# An antibody Fv against a CENP-V/GFA domain-containing protein

The starting design is an antibody Fv that meets its target, a CENP-V/GFA domain-containing protein, with loops from both its heavy chain (HC) and light chain (LC). All structures and binding effects here are computed, and none has been tested experimentally.

Target: MHVTGSCHCGAIRYEAEADPARVALCHCTDCQILSGSAWRASVRVDAADFRVTGEPRVYVKTAASGTRRGQAFCGECGSGLYAFTPADPRVYAIRLGSVDQRAELPPQSQIWCDSAIPWALDVSSLPASPGQ

Starting design: VH: QVQLQQSGAEVKKPGESLKISCEASGYTFTDHSIGWVRQMPGKGLEWMGIIYLRASNTRYSPPFQGQVTITADRSITTAYLEWSSLKASDTAMYYCARSFNKDSGGGFDPWGQGTLVTVSS VL: DIQMTQSPDSLAVSLGERATINCESSQTVVNVEDDDDALAWYQQKPGQPPKLLISWASKRESGVPDRFSGSGSGTSFTLTISSLQAEDVAVYYCQQYLLTPYTFGQGTRLEIK

Computed backbone of the complex, before any changes:
């Protein structure tokens, strides 16, 4: 599936081939803090199928495995865009919120559920407004 | 020293209830989940379910959904596995094991010593 | 559910020789966020609980001898014992921990030939 995306201000743009089966939510506390949300959704793409225009900034964190993981974001508007391994950049985890086709890419799984925020697991019972 | 201490062996009859325990020590209890694993005599390992202590939810493998209940008491850092009505086919060794988290390694480590449950008429 | 299939079911290997145990998953066990394989290997000796040997497909746990190594990615994984010792006689299990239920392989019995 061909996808496109950008940061909020448009300074960074990308295109890729995404597999709808490779979309996941992450509940780890790093993802909560880095996204400013209860979870973060990402889709995995191969580096050969990913092209980026513009120059994102990179913050490096350490995963539970010990792997050093680059977190690419737009330095102008702060949008988180993708994660990768700088030492071996063969795959990218693209932040689903920045993907133009995000409505067609529902998460198929969730990980790090040990740190999931309970109220974030079901929002269907919350009072809702159609707009505004 | 991280330890999981399980309750002692049980000999039961079909239809009886049972609650076995897994007491955790040496770490912050809510930082990890606790999983339960069945090993039938001479058989392999079967993942039964897990309790996520921070999120306060449980997940079961389908064969065990509705057959057992996994709970925990945070005040005494203890997880439980409970049957409301035992069957002879519940005869097995039962292990608890501590799950991974983002600050530790992967997989399940450590494991409890096991609780042998024997159900016979 | 992700099924885990080990091969062989049993094997006999001479002391000092190389033992190889394979594990195959019905679907990928790759953690999308960090691109890590959520796969573990355990050793179980008679009357003992399982002992974690390898996590993240290839990360040897503290205190595990360096003759144990894990390899593979995606759906195909291998545990290798480079020079079999007498104390390595056990049943070995792979486990995926990407998605609940966190399923195990059926086990591989390793014996001295």

Binder residues carry HC or LC, and unprefixed residues belong to the target. Numbering is sequential along each chain.

CDR-L1 lays acidic side chains against a basic patch: LC E33 pairs with R40 and R95, LC D34 with K61, and LC D35 with R44. HC F100 and LC W56 rest against W112, while HC S33 and HC Y52 meet the same target loop around D114.

## CDR-L1 and its neighbors

Design 1. What do LC N31D and LC V32I, adjacent edits in CDR-L1, do to binding?

Prediction: They give a better predicted binder, which becomes the current lead. LC N31 only grazes I111 and W112, whereas aspartate packs against W112 and hydrogen-bonds to it. The larger isoleucine keeps S42 and R44, trades A24 for V43, and adds a backbone hydrogen bond to R69. Either edit could account for the gain.

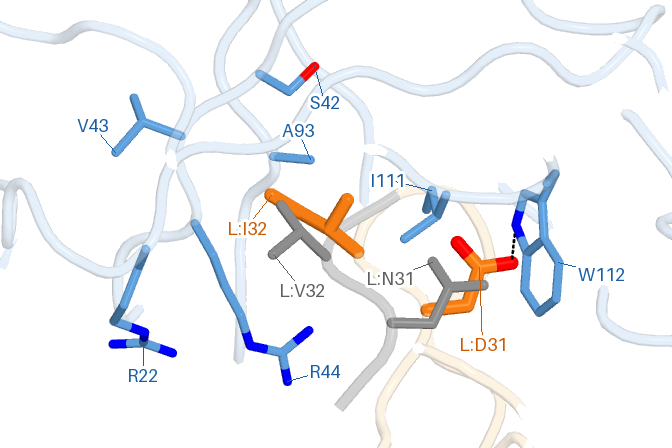
LC N31D and LC V32I near S42, V43, R44 and W112, with old side chains gray, new ones orange and target residues blue. Throughout, dashed lines are the polar contacts of just the one model drawn; the description keeps to bonds found in a majority of the models.

Design 2. How does the same loop respond to LC D31S and LC D36P?

Prediction: By the model, this design is far less likely to bind. In the current lead, LC D31 hydrogen-bonds to W112, and LC D36 to S65 and T67. No reliable pose emerges to show new contacts, but removing both carboxylates and constraining the backbone with proline may unsettle the loop.

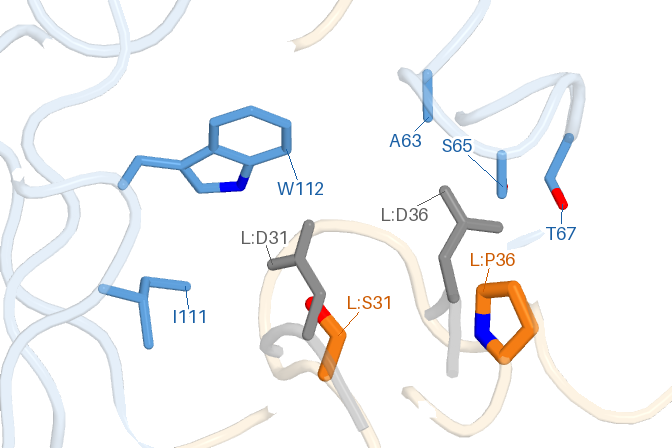
LC D31S and LC D36P with S65, T67, I111 and W112.

Design 3. What follows from pairing HC F100G in CDR-H3 with LC D31P?

Prediction: The result is a much poorer predicted binder, and its placement is uncertain. Both replaced residues lie against W112. Glycine has no ring to offer and proline cannot reproduce the aspartate's side-chain hydrogen bonding, so the hold on that tryptophan probably suffers.

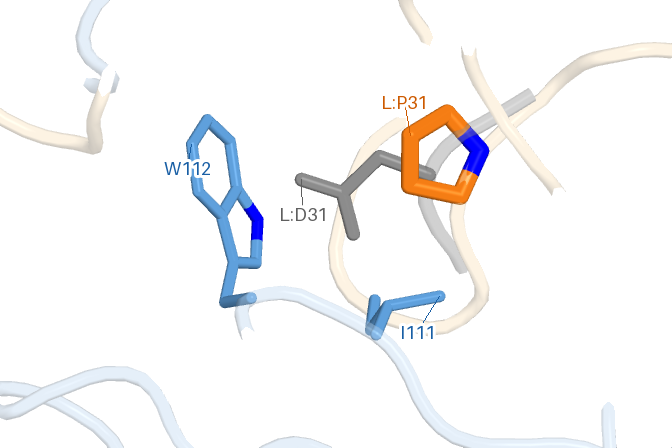
LC D31P beside I111 and W112.

Design 4. What if LC I32V restores the starting valine while CDR-L3 takes LC L99D?

Prediction: Binding becomes far less likely in the model, which cannot place the design with confidence. Valine shortens the side chain lying on S42, V43 and R44, and aspartate puts a charge where leucine meets S109. The starting design docks with valine, which casts more suspicion on LC L99D without isolating it.

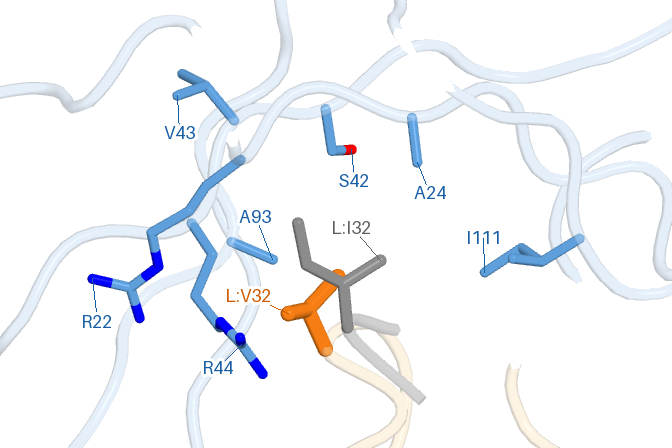
LC I32V among A24, S42, V43 and R44.

## Around D114 and W112

Design 5. How do HC S33D in CDR-H1 and LC I32Y fare together?

Prediction: They make a poorer predicted binder. The serine's hydrogen bond to D114 gives way to neighboring negative charges, which may repel. Tyrosine keeps R44 but leaves S42 and V43 for R22 and A24, suggesting that its ring does not fit where isoleucine sits.

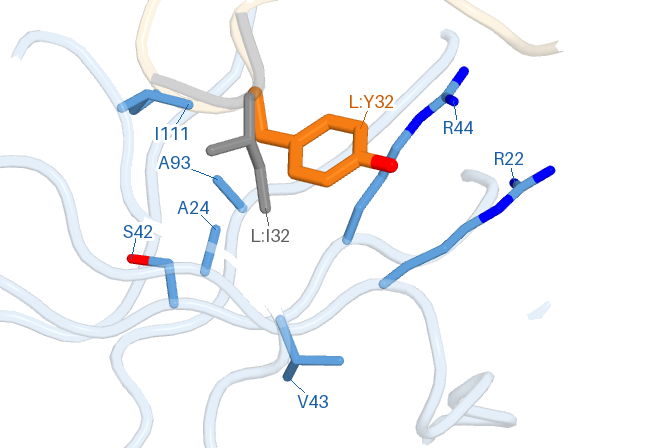
LC I32Y with R22, A24, S42, V43 and R44.

Design 6. What comes of HC A55E in CDR-H2 and HC S99D in CDR-H3?

Prediction: The model finds this design about as likely to bind, and the current lead stays. Glutamate, like alanine, only skims L121. HC S99D swaps a hydrogen bond to D114 for a like-charge approach, while HC R54 gains a hydrogen bond to the D114 backbone. These effects may cancel.

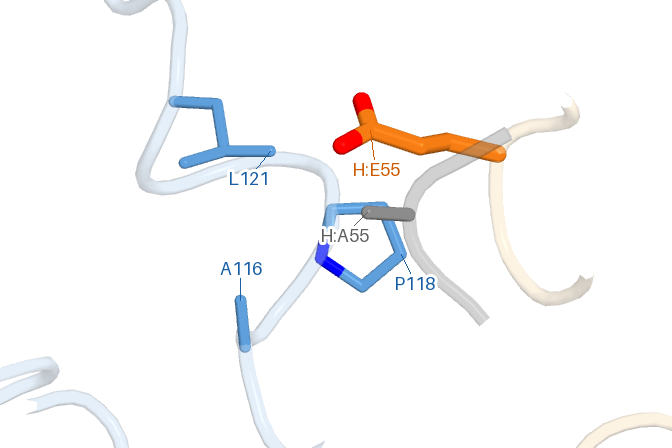
HC A55E near A116, P118 and L121.

Design 7. Does changing aromatic rings matter, with HC Y52W in CDR-H2 and LC W56H in CDR-L2?

Prediction: This is a poorer predicted binder. The new tryptophan hydrogen-bonds to D114 but gives up the tyrosine's contact with C113. The smaller histidine keeps S65 and loses W112, and LC D31 and LC L98 also stop packing there. Thinner coverage of W112 is a plausible cause.

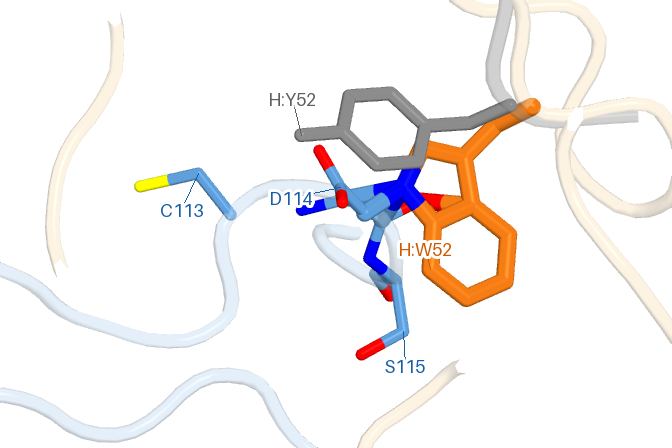
HC Y52W beside C113, D114 and S115, with the old binder overlaid on the new pose.

Design 8. What happens with HC K102N in CDR-H3 and LC D36I?

Prediction: The design is less likely to bind, by the model. Asparagine retains the lysine's contacts with C28 and W112 and adds a hydrogen bond to T29. Isoleucine touches S65 but cannot replace the aspartate's hydrogen bonds to S65 and T67, which seems the likelier cost. LC D31 also loses its packing against W112.

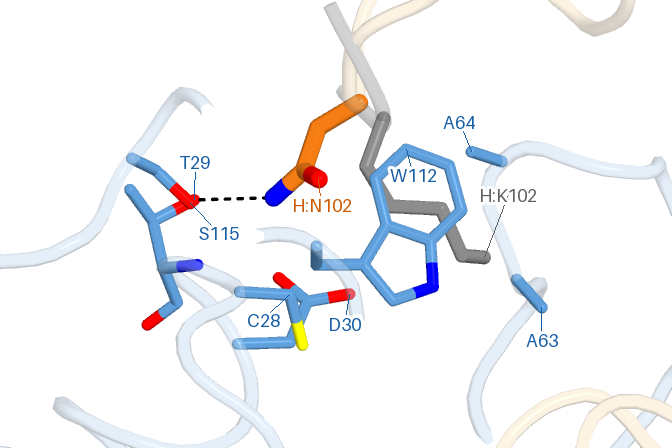
HC K102N with C28, T29, D30 and W112.

## The basic patch and the loop from W112 to A116

Design 9. What is the effect of HC N101F in CDR-H3 with LC E33D in CDR-L1?

Prediction: A better predicted binder results, and both edits join the current lead. Phenylalanine lies against D114 and S115, which asparagine hardly reaches. The shorter LC D33 loses the salt bridge to R40 but keeps R95, along with C26, C31, S42 and R69. HC A55 now meets A116, and LC A38 meets W112 as HC F100 leaves it. The benefit may come from this wider resettling.

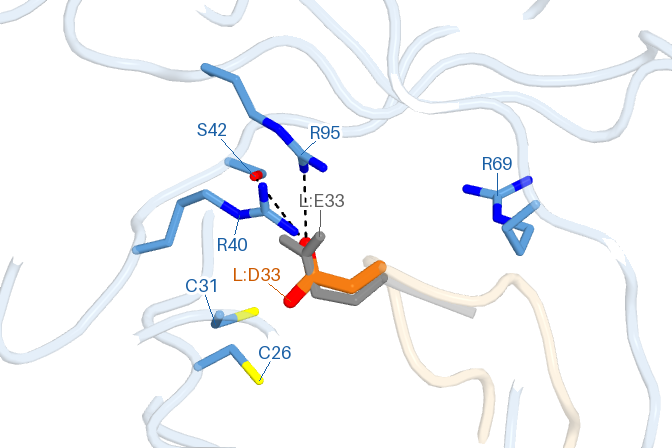
LC E33D among C26, C31, R40, S42, R69 and R95.

Design 10. How do HC R59Y in CDR-H2 and LC D31E compare with the current lead?

Prediction: Together they yield a poorer predicted binder. Tyrosine hydrogen-bonds to Q110, which arginine only brushes, and glutamate adds a hydrogen bond to the existing W112 contact. However, HC A55 parts from A116, LC A38 from W112, and LC L98 from I111. The lost packing may outweigh the new bonds.

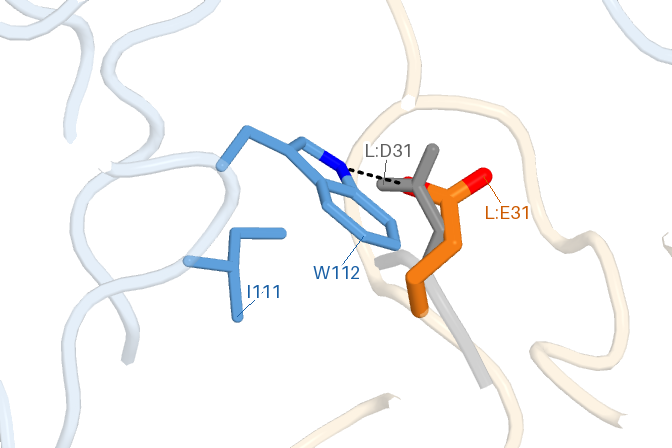
LC D31E beside I111 and W112.

Design 11. What about HC R54K in CDR-H2 and LC L98F in CDR-L3?

Prediction: The model makes this design much less likely to bind. Lysine lacks the arginine's close contact with S115, and phenylalanine keeps the leucine's I111 but loses W112. LC D33 also comes away from C26 and C31. Charge and hydrophobic character are preserved, so shape appears to matter at one or both sites.

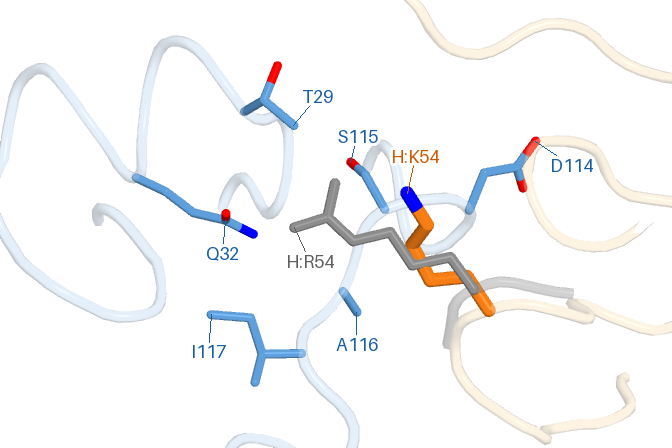
HC R54K near D114, S115 and A116.

Design 12. How does LC D31E behave when its partner is LC I32T?

Prediction: This pairing is a far poorer predicted binder. Glutamate again hydrogen-bonds to W112 while LC A38 loses contact there. Threonine, smaller and more polar than isoleucine, holds R44 but drops S42 and V43, which may explain why the setback exceeds that of design 10.

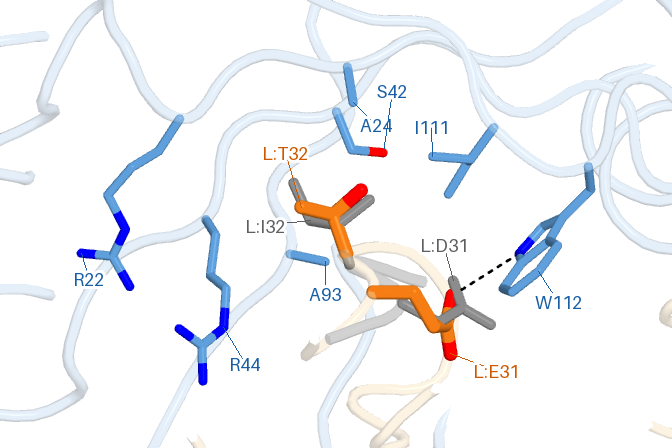
LC D31E and LC I32T with S42, R44, I111 and W112.

## CDR-H3 and CDR-L3

Design 13. What if HC F101N restores the starting asparagine alongside LC Y97N in CDR-L3?

Prediction: Binding is much less likely, by the model. HC N101 gives up the ring's packing on D114 and S115, and LC N97 makes no lasting target contact where tyrosine meets W112. New hydrogen bonds from HC S33 and HC S99 to D114 apparently cannot compensate.

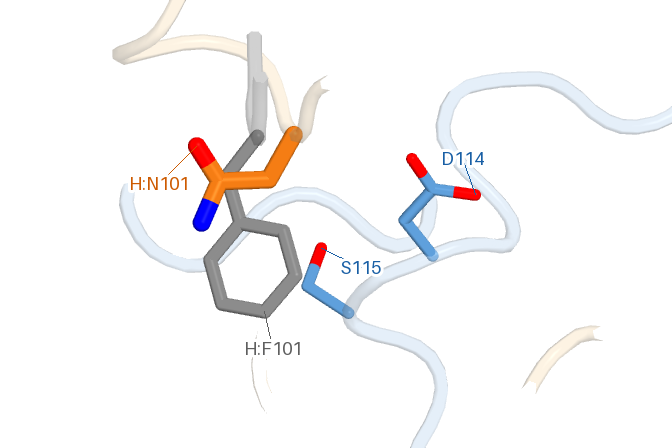
HC F101N beside D114 and S115.

Design 14. Where do HC S99M and HC F101P, both in CDR-H3, leave the binder?

Prediction: It is a better predicted binder, and both edits are kept. Their own contacts do not explain this: methionine grazes W112 where serine grazes D114, and proline touches D114 and S115 more lightly than phenylalanine. The gain may be indirect, through CDR-H2. HC R54 now hydrogen-bonds to S115, HC A55 bonds backbone to backbone with D114, and HC R59 rests on C113.

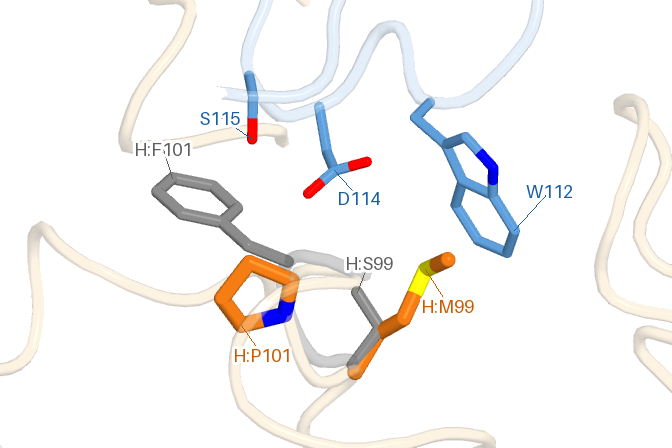
HC S99M and HC F101P near W112, D114 and S115.

## The whole interface

Design 14 is the best overall and a far better predicted binder than the start. It carries LC N31D, LC V32I, LC E33D, HC S99M and HC N101P.

Final design: VH: QVQLQQSGAEVKKPGESLKISCEASGYTFTDHSIGWVRQMPGKGLEWMGIIYLRASNTRYSPPFQGQVTITADRSITTAYLEWSSLKASDTAMYYCARMFPKDSGGGFDPWGQGTLVTVSS VL: DIQMTQSPDSLAVSLGERATINCESSQTVVDIDDDDDALAWYQQKPGQPPKLLISWASKRESGVPDRFSGSGSGTSFTLTISSLQAEDVAVYYCQQYLLTPYTFGQGTRLEIK

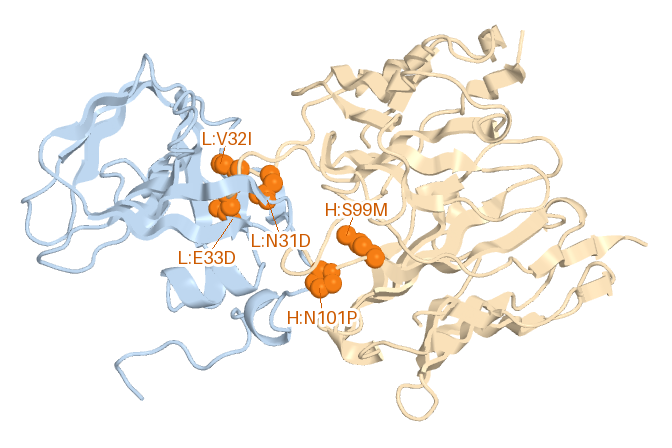
The final complex, with the target pale blue, the binder pale orange and side chains that differ from the start as orange spheres.

The predictions favor an acidic CDR-L1, with LC D33, LC D34 and LC D35 paired with R95, K61 and R44, and LC D36 hydrogen-bonded to S65 and T67. Within that loop, they favor aspartate at LC 31 against W112 and hydrophobic isoleucine at LC 32 across S42 to R44.

They also favor surrounding W112 with aromatic LC W56 and LC Y97 and aliphatic LC A38 and LC L98. Along C113 to A116, the preferred arrangement has aromatic HC Y52, small HC A55, and arginines at HC 54 and HC 59, perhaps helped by HC M99 and HC P101.

Because the edits come in pairs, individual cautions are tentative. The predictions argue against proline at LC 31 or LC 36, a bulky or polar LC 32, an acid at LC 99, and giving up packing around W112 for extra hydrogen bonds.